# Fitting an antibody to a nucleotidyltransferase domain

The target is a polymerase beta nucleotidyltransferase domain-containing protein from Bacillota. Its binding site combines an arginine-rich helix, neighboring strands and loops, and an acidic patch.

Target sequence: MIRASGDFEEIFGVHAAQMLEICRAIKALPDVEKIVLFGSFAKGNAKKQSDIDLAVFFDASDARLLRQYRQLARICVNATLDIQVQPFHTYELATPCGIIEEIEAYGLELCP

Starting antibody Fv: VH: QVQLQQSGPDVVRPGVSVKISCKGSGYSLTNGFIHWVKQSHAKSLEWIGVILQNVGEAKYNQKFKGKAAITVDKSSSTAYLELARLTSEDSAIYYCASIVGLHGFAYWGQGTSVTVSS VL: DIVLTQSPATLSVTPGDSVSLSCRASQTVSGNLHWYQQKSHESPRLLIKYANRLQSGIPSRFSGSGSGTDFTLSINSVETEDFGMYFCQQERFLKNTFGAGTKLELK

Predicted starting complex, target first:
Amino acid sequence: MIRASGDFEEIFGVHAAQMLEICRAIKALPDVEKIVLFGSFAKGNAKKQSDIDLAVFFDASDARLLRQYRQLARICVNATLDIQVQPFHTYELATPCGIIEEIEAYGLELCP
Amino acid sequence: QVQLQQSGPDVVRPGVSVKISCKGSGYSLTNGFIHWVKQSHAKSLEWIGVILQNVGEAKYNQKFKGKAAITVDKSSSTAYLELARLTSEDSAIYYCASIVGLHGFAYWGQGTSVTVSS
Amino acid sequence: DIVLTQSPATLSVTPGDSVSLSCRASQTVSGNLHWYQQKSHESPRLLIKYANRLQSGIPSRFSGSGSGTDFTLSINSVETEDFGMYFCQQERFLKNTFGAGTKLELK
Repeated sequence: MIRASGDFEEIFGVHAAQMLEICRAIKALPDVEKIVLFGSFAKGNAKKQSDIDLAVFFDASDARLLRQYRQLARICVNATLDIQVQPFHTYELATPCGIIEEIEAYGLELCP
Repeated sequence: QVQLQQSGPDVVRPGVSVKISCKGSGYSLTNGFIHWVKQSHAKSLEWIGVILQNVGEAKYNQKFKGKAAITVDKSSSTAYLELARLTSEDSAIYYCASIVGLHGFAYWGQGTSVTVSS
Repeated sequence: DIVLTQSPATLSVTPGDSVSLSCRASQTVSGNLHWYQQKSHESPRLLIKYANRLQSGIPSRFSGSGSGTDFTLSINSVETEDFGMYFCQQERFLKNTFGAGTKLELK
């Protein structure tokens, strides 16, 4: 089950301020419903070389979501952190498959 | 309908470069990410890279750095793959591909055959 | 970088047989795992997204399963139109990897 994240400083350490800035920028995009941390950072076993896995759930049509993905990609590419972002439709949480099953199992919602 | 139209086949000598075009029709394709994929005679697919039109930056499979250059002309909705210093190992079919929705390459160009012949 | 190993390289079958094609990752897949079909002289066609989500217009005899490092494409009762190449792909943000493919051919 996706849970609210704890303190960004405990999760991201020295990167906490930048992650908060990125999370707020993503949240400001139209149609964003959830930002969910998954992967090693959400499991608490991240290493120094680990990338940061984010899932972003949107409530919008396919055509509109492609534009949103371009903006999401712009935010993440411009960051100095290695952010591996994956956009999804919010309705995919109702019938999880593939990586969304892991996200549902242990994901941490950021910036609720 | 969404279509990706690629330039025709090339037969070239070793050591030269080729430039393959991929023109999208339909507004939504010009806003997407254009990917390039190589298919060798063994039928295997290899991802070459992607161009992000709104960032103006290409990202590459490490194997193709120094071999491939991906560019886009926004005004014509055309992406390009340039292959440098061709050898026989570069003989392949090259595809451009794009997504609809968020994931999965749903649209593919018809492929461009490149044959490097001495 | 992740390596996707598809097996077998070639699978010879008679129409009506049920088959399974394997895609094994060298490390836990952290992106989306997709399956493609490519018939002779055609571009690849997306069959399955997210390991098991069948795409619109794809016959229900196709299904996908698996997670982590082991993924399977199943064809229940192969038809003659199914012969061709099958590829798995990990799609990740600005990174993509394909398997080497499995050829499905008439026995």

Numbering runs sequentially along each chain. Nothing here is measured: all structures and effects on binding are a model's predictions.

At the start, heavy-chain CDR-H1 and CDR-H2 face the target helix around Arg70, while CDR-H3 lies against target Pro87 and Phe88. The light chain reaches target Gln84, Gln86 and the acidic Asp51 and Asp53. Each trial makes replacements in the parent sequence, the best design so far.

## The heavy chain and the basic helix

True or false: heavy-chain G32Y with V55Y would boost affinity for the target? False; predicted affinity goes down. Tyr55 keeps valine's contact with target Arg74 and adds a hydrogen bond to Gln71. However, heavy-chain Tyr32 finds no lasting partner, and its neighbor Asn31 loses a backbone hydrogen bond to target Arg70. Replacing glycine may disturb the loop, though neither replacement is tested alone.

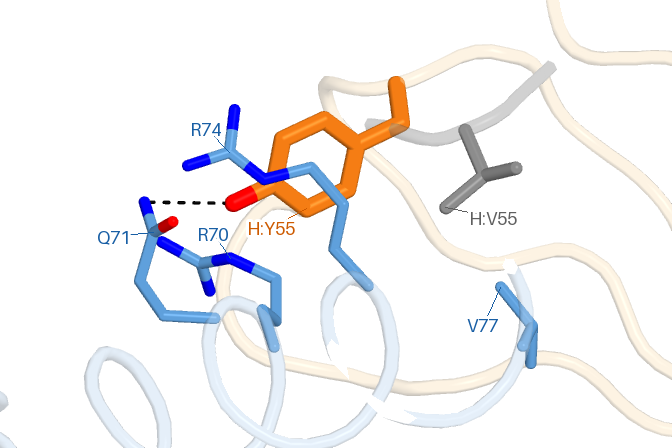
Heavy-chain V55Y beside target Arg70, Gln71, Arg74 and Val77, with the old side chain gray, the new one orange and target residues blue. Here and below, any dashes link polar atoms that lie close in one sampled model; only those that persist from model to model count as bonds in the text.

Would heavy-chain N31D with light-chain F93M be preferred over the parent sequence? No, the parent is predicted to bind far better. Asp31 trades a backbone hydrogen bond for a salt bridge with target Arg70. Met93 keeps phenylalanine's contacts with target Tyr69, Ala73 and Val85 but loses Val77 and Gln84. Poorer packing may outweigh the new charge pair.

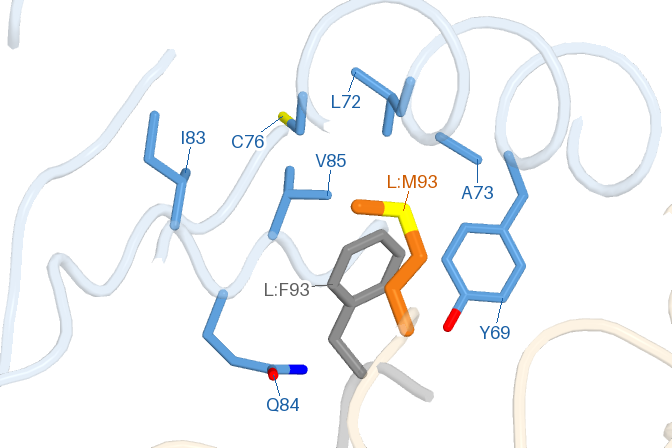
Light-chain F93M among target residues including Tyr69, Ala73, Gln84 and Val85.

Does heavy-chain N31E undermine what the parent sequence already does well? No, it improves predicted binding and is carried forward. Where asparagine makes a backbone hydrogen bond to target Arg70, glutamate rests against target Arg67. A negative charge plausibly suits this basic helix, although no salt bridge appears.

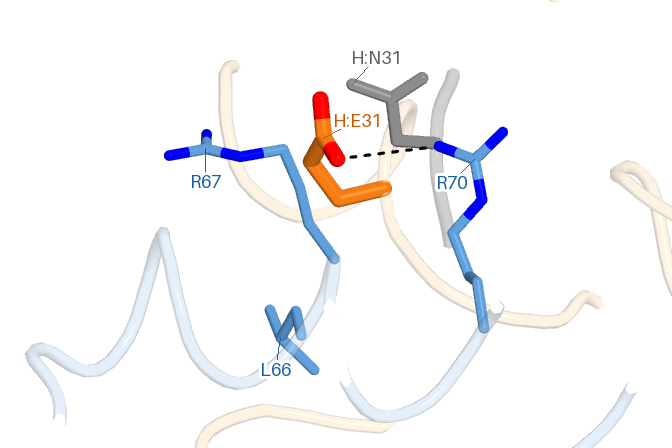
Heavy-chain N31E near target Leu66, Arg67 and Arg70.

Is binding preserved, improved or reduced following heavy-chain N54E with V100L? Improved, the model predicts, and both join the parent sequence. Asn54 touches target Arg70 and hydrogen-bonds to its backbone. The longer, charged Glu54 forms a salt bridge with that arginine, hydrogen-bonds to target Gln71 and lies against Arg74. Heavy-chain Leu100 only grazes target Leu66, where valine has no stable contact, so the glutamate seems the likelier contributor.

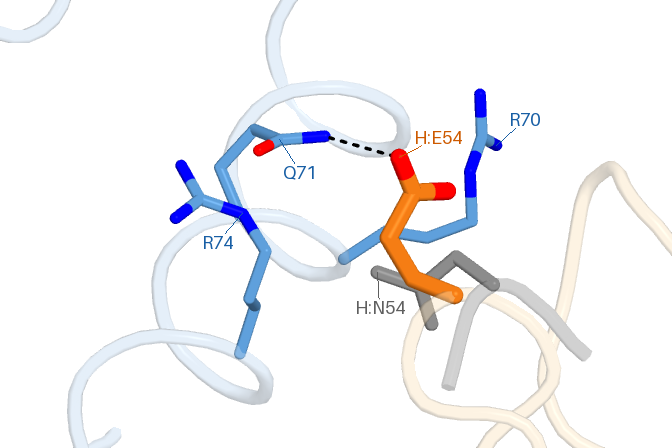
Heavy-chain N54E with target Arg70, Gln71 and Arg74.

## CDR-H3 and the middle of the site

Does heavy-chain L100H with light-chain G31L weaken or strengthen the association? It greatly weakens the modelled association. His100 gives up leucine's faint touch on target Leu66. Light-chain Leu31 adds packing against target Gly98 and Ile99, but light-chain Ser30 loses its backbone hydrogen bond to target Gln86, and heavy-chain His103 leaves target Phe88. Bulk in place of glycine may displace neighbors, though the two effects cannot be separated.

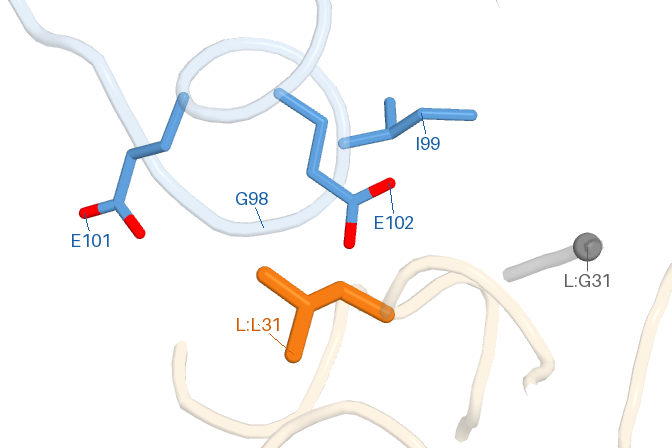
Light-chain G31L near target Gly98, Ile99, Glu101 and Glu102, with the old binder laid onto the new pose.

True or false: heavy-chain H103D would raise affinity? False; computed affinity falls sharply. Histidine hydrogen-bonds to the backbone of target Pro87 and nestles against Pro87 and Phe88. Aspartate holds none of these contacts, and the antibody shifts on the target. A short, charged side chain probably cannot supply the ring's mix of packing and hydrogen bonding.

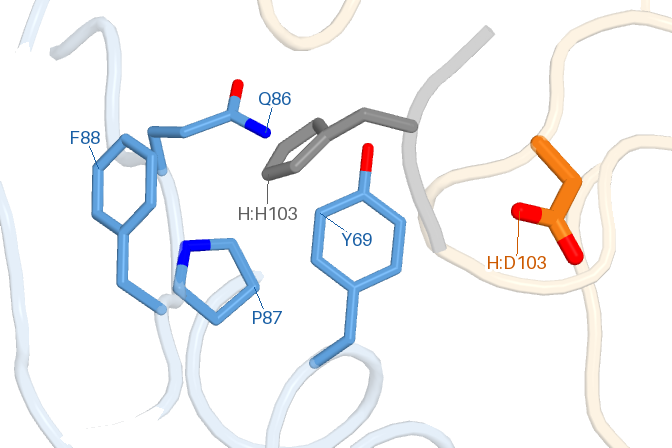
Heavy-chain H103D with target Tyr69, Gln86, Pro87 and Phe88.

## Around target Arg70

Would heavy-chain E54N be preferred over the parent sequence? No, the parent is expected to bind far better. Asparagine regains its hydrogen bond to the backbone of target Arg70 but gives up the salt bridge and the contacts with Gln71 and Arg74. Because heavy-chain Leu100 stays in place, this reversal isolates the value of the glutamate.

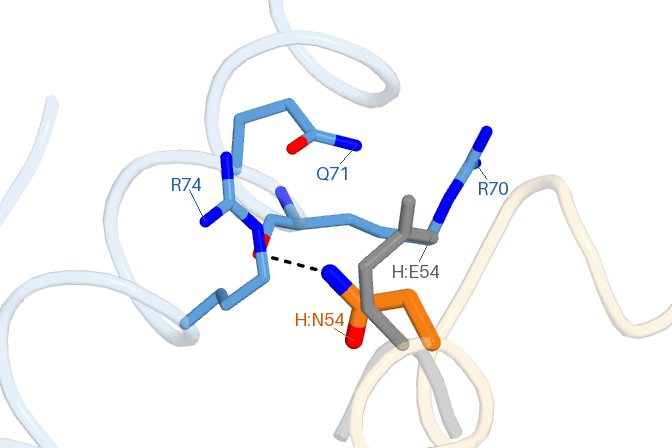
Heavy-chain E54N with target Arg70, Gln71 and Arg74.

Does heavy-chain T30Y undermine the parent's hold on the target? No, predicted binding keeps pace, and threonine stays. Either residue hydrogen-bonds to target Arg70 through its own backbone, which may explain why the side chain matters little.

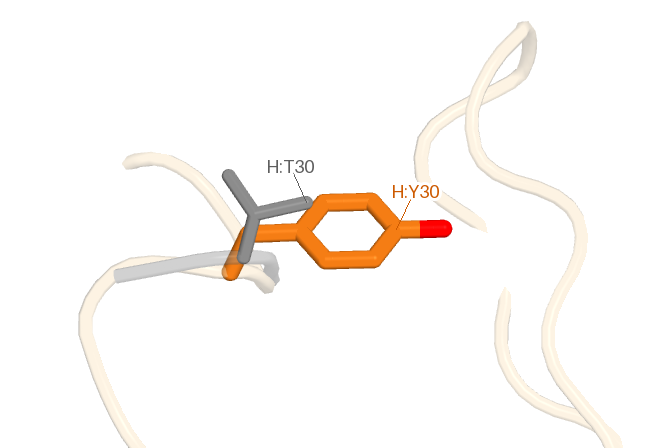
Heavy-chain T30Y, with no target residue close enough to be drawn.

Is binding preserved, improved or reduced following heavy-chain E31D? Preserved in the prediction, so the parent keeps Glu31. In the current parent, this residue makes a backbone hydrogen bond to target Arg70, and aspartate does the same. With the charge retained, length seems unimportant.

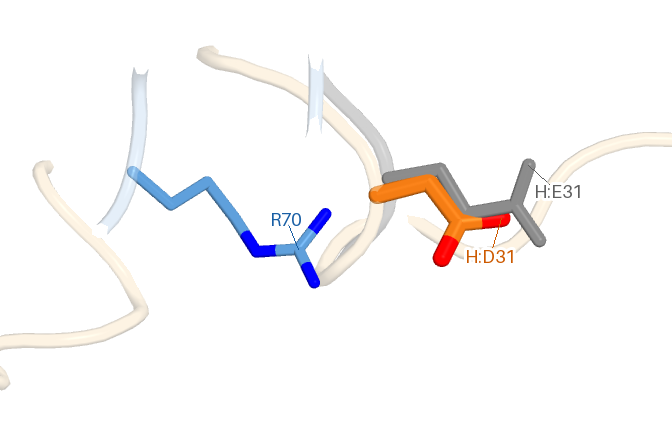
Heavy-chain E31D beside target Arg70.

Does heavy-chain L52Y weaken or strengthen the association? It is predicted to weaken it severely. Leucine rests on target Val77, whereas tyrosine contacts Arg70 and hydrogen-bonds to its backbone. Meanwhile heavy-chain Phe33 loses target Arg70, and heavy-chain Glu54 loses target Gln71. The larger ring appears to make its bond at its neighbors' expense.

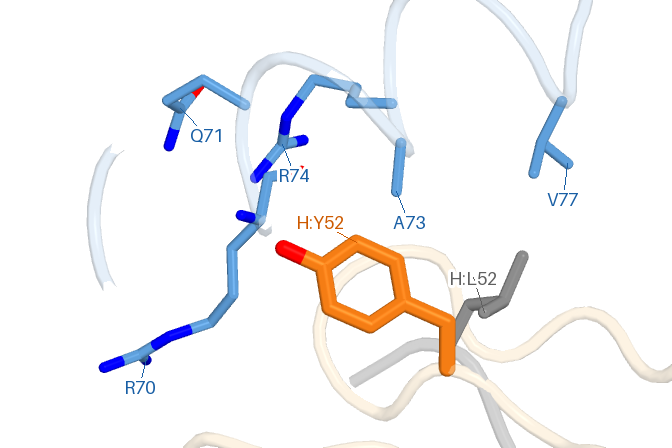
Heavy-chain L52Y with target Arg70, Gln71, Ala73, Arg74 and Val77.

## The CDR3 loops and the acidic patch

True or false: light-chain R92H would boost affinity? False; predicted affinity drops steeply. Histidine still touches target Gln84 but loses arginine's salt bridges with Asp51 and Asp53. Shorter and mostly neutral, it probably lacks both the reach and the charge for this patch.

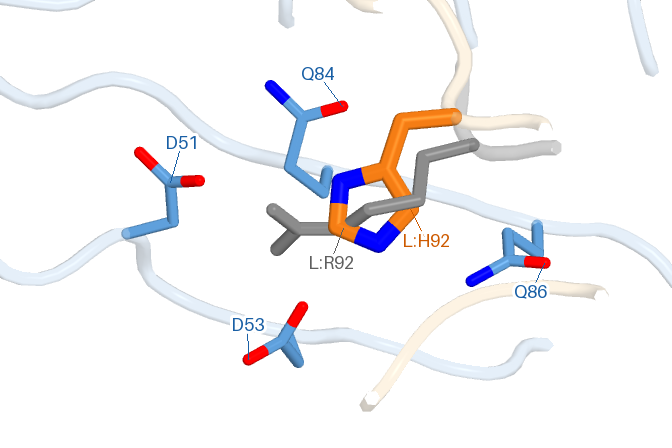
Light-chain R92H with target Asp51, Asp53, Gln84 and Gln86.

Would light-chain F93M alone be preferred over the parent sequence? No, the parent binds better in the model. Methionine again keeps target Tyr69, Ala73 and Val85 while losing Gln84. A broad aromatic ring seems to fill the space between helix and strand better than a flexible chain.

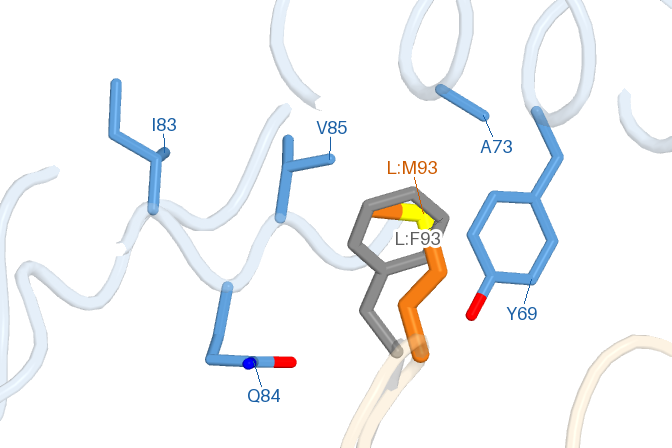
Light-chain F93M with target Tyr69, Ala73, Ile83, Gln84 and Val85.

Does heavy-chain L100Y undermine what the parent does well? No, computed binding stays about level, and leucine remains. Tyrosine settles against target Leu66, which leucine only brushes, so fuller contact need not bring a gain.

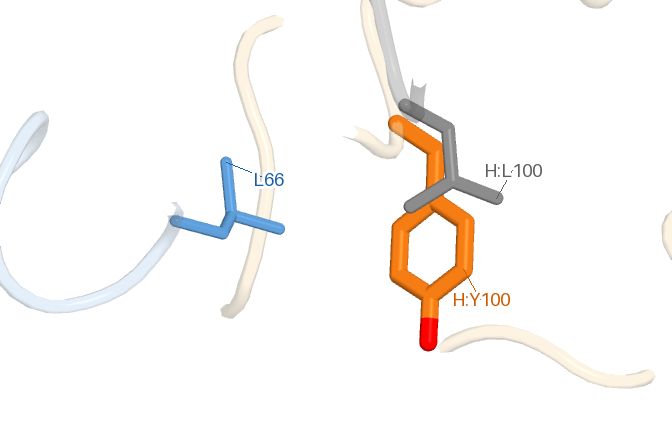
Heavy-chain L100Y beside target Leu66.

Is binding preserved, improved or reduced following light-chain L94F? Greatly reduced, by prediction. Leucine's backbone hydrogen bond to target Gln84 disappears, and phenylalanine merely skims Ala73 and Gln84. Heavy-chain Glu54 and Val55 also lose packing against the helix, suggesting that the ring upsets the fit across both chains.

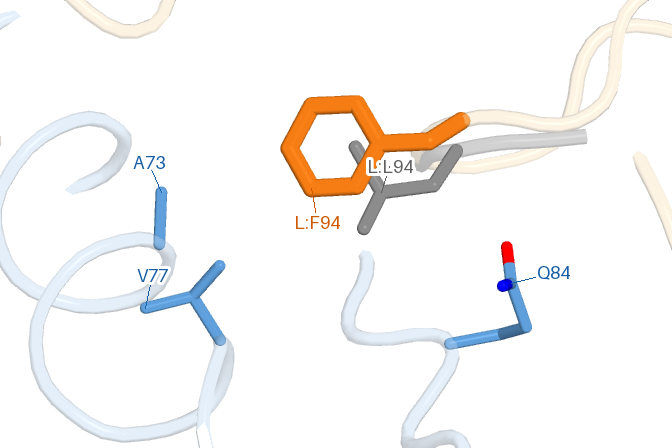
Light-chain L94F near target Ala73, Val77 and Gln84.

Does light-chain R92F weaken or strengthen the association? The modelled association is far weaker. Phenylalanine cannot form the salt bridges to target Asp51 and Asp53 and makes only glancing contacts. Together with the histidine trial, this suggests that a ring is no substitute for a long, positive side chain here.

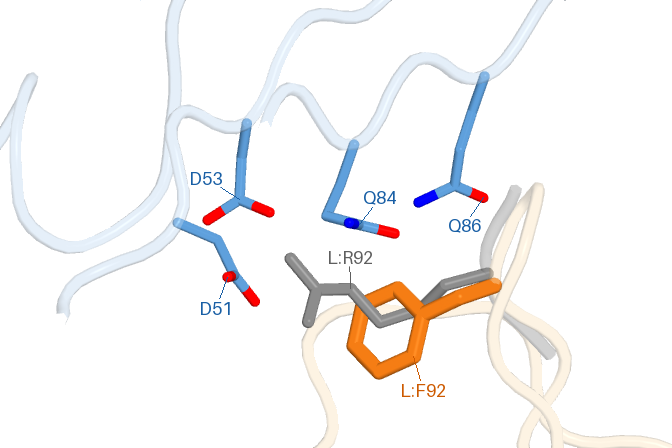
Light-chain R92F with target Asp51, Asp53, Gln84 and Gln86.

True or false: light-chain S30R would raise affinity? False; predicted affinity stays about level, and serine remains. Arginine keeps the backbone hydrogen bond to target Gln86 and adds salt bridges with Asp51 and Asp53. Losses elsewhere may cancel the gain, including the backbone bond between light-chain Tyr50 and target Gly98, and the packing of heavy-chain His103 against target Phe88.

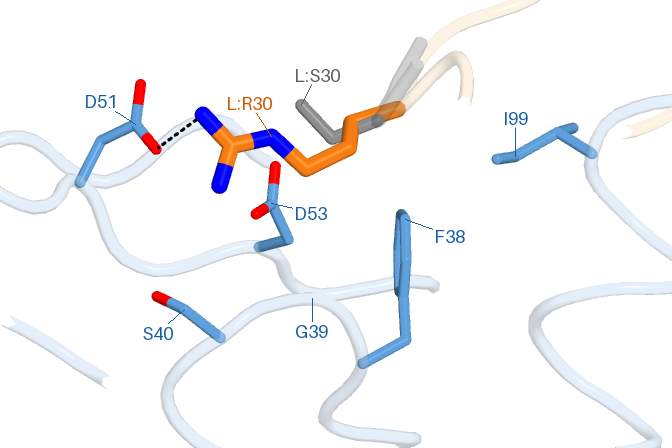
Light-chain S30R among target residues including Phe38, Asp51, Asp53 and Ile99.

## The interface as a whole

The best design carries heavy-chain N31E, N54E and V100L. It is predicted to bind far better than the start, with a confidently modelled interface.

Final sequence: VH: QVQLQQSGPDVVRPGVSVKISCKGSGYSLTEGFIHWVKQSHAKSLEWIGVILQEVGEAKYNQKFKGKAAITVDKSSSTAYLELARLTSEDSAIYYCASILGLHGFAYWGQGTSVTVSS VL: DIVLTQSPATLSVTPGDSVSLSCRASQTVSGNLHWYQQKSHESPRLLIKYANRLQSGIPSRFSGSGSGTDFTLSINSVETEDFGMYFCQQERFLKNTFGAGTKLELK

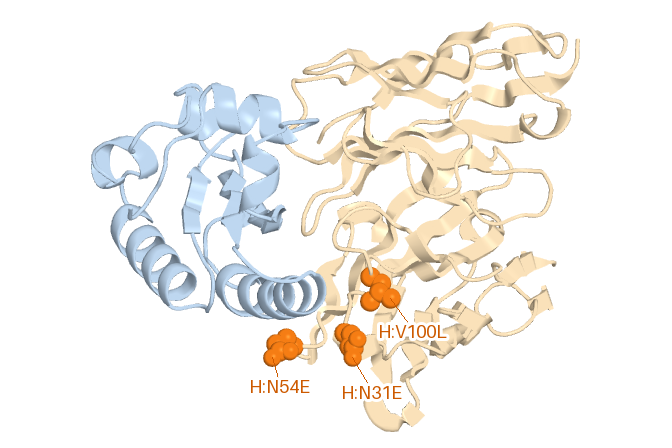
The final complex, with the target pale blue, the binder pale orange and the side chains of heavy-chain N31E, N54E and V100L as orange spheres.

The predictions favor matching charges across the site. Facing the basic helix, they favor glutamate at heavy-chain position 54 and either acidic residue at 31. Facing target Asp51 and Asp53, they favor light-chain Arg92, while another arginine at light-chain position 30 brings no clear gain.

Between these regions, they favor rings that fit: heavy-chain His103 against target Pro87 and Phe88, and light-chain Phe93 between helix and strand. Heavy-chain positions 30 and 100 tolerate tyrosine without benefit.

The changes to avoid are removing the charge of heavy-chain Glu54 or light-chain Arg92, giving up those rings, and putting bulky aromatics in place of heavy-chain Leu52 or light-chain Leu94. Enlarging heavy-chain Gly32 or light-chain Gly31 is also suspect, though that evidence comes only from paired replacements.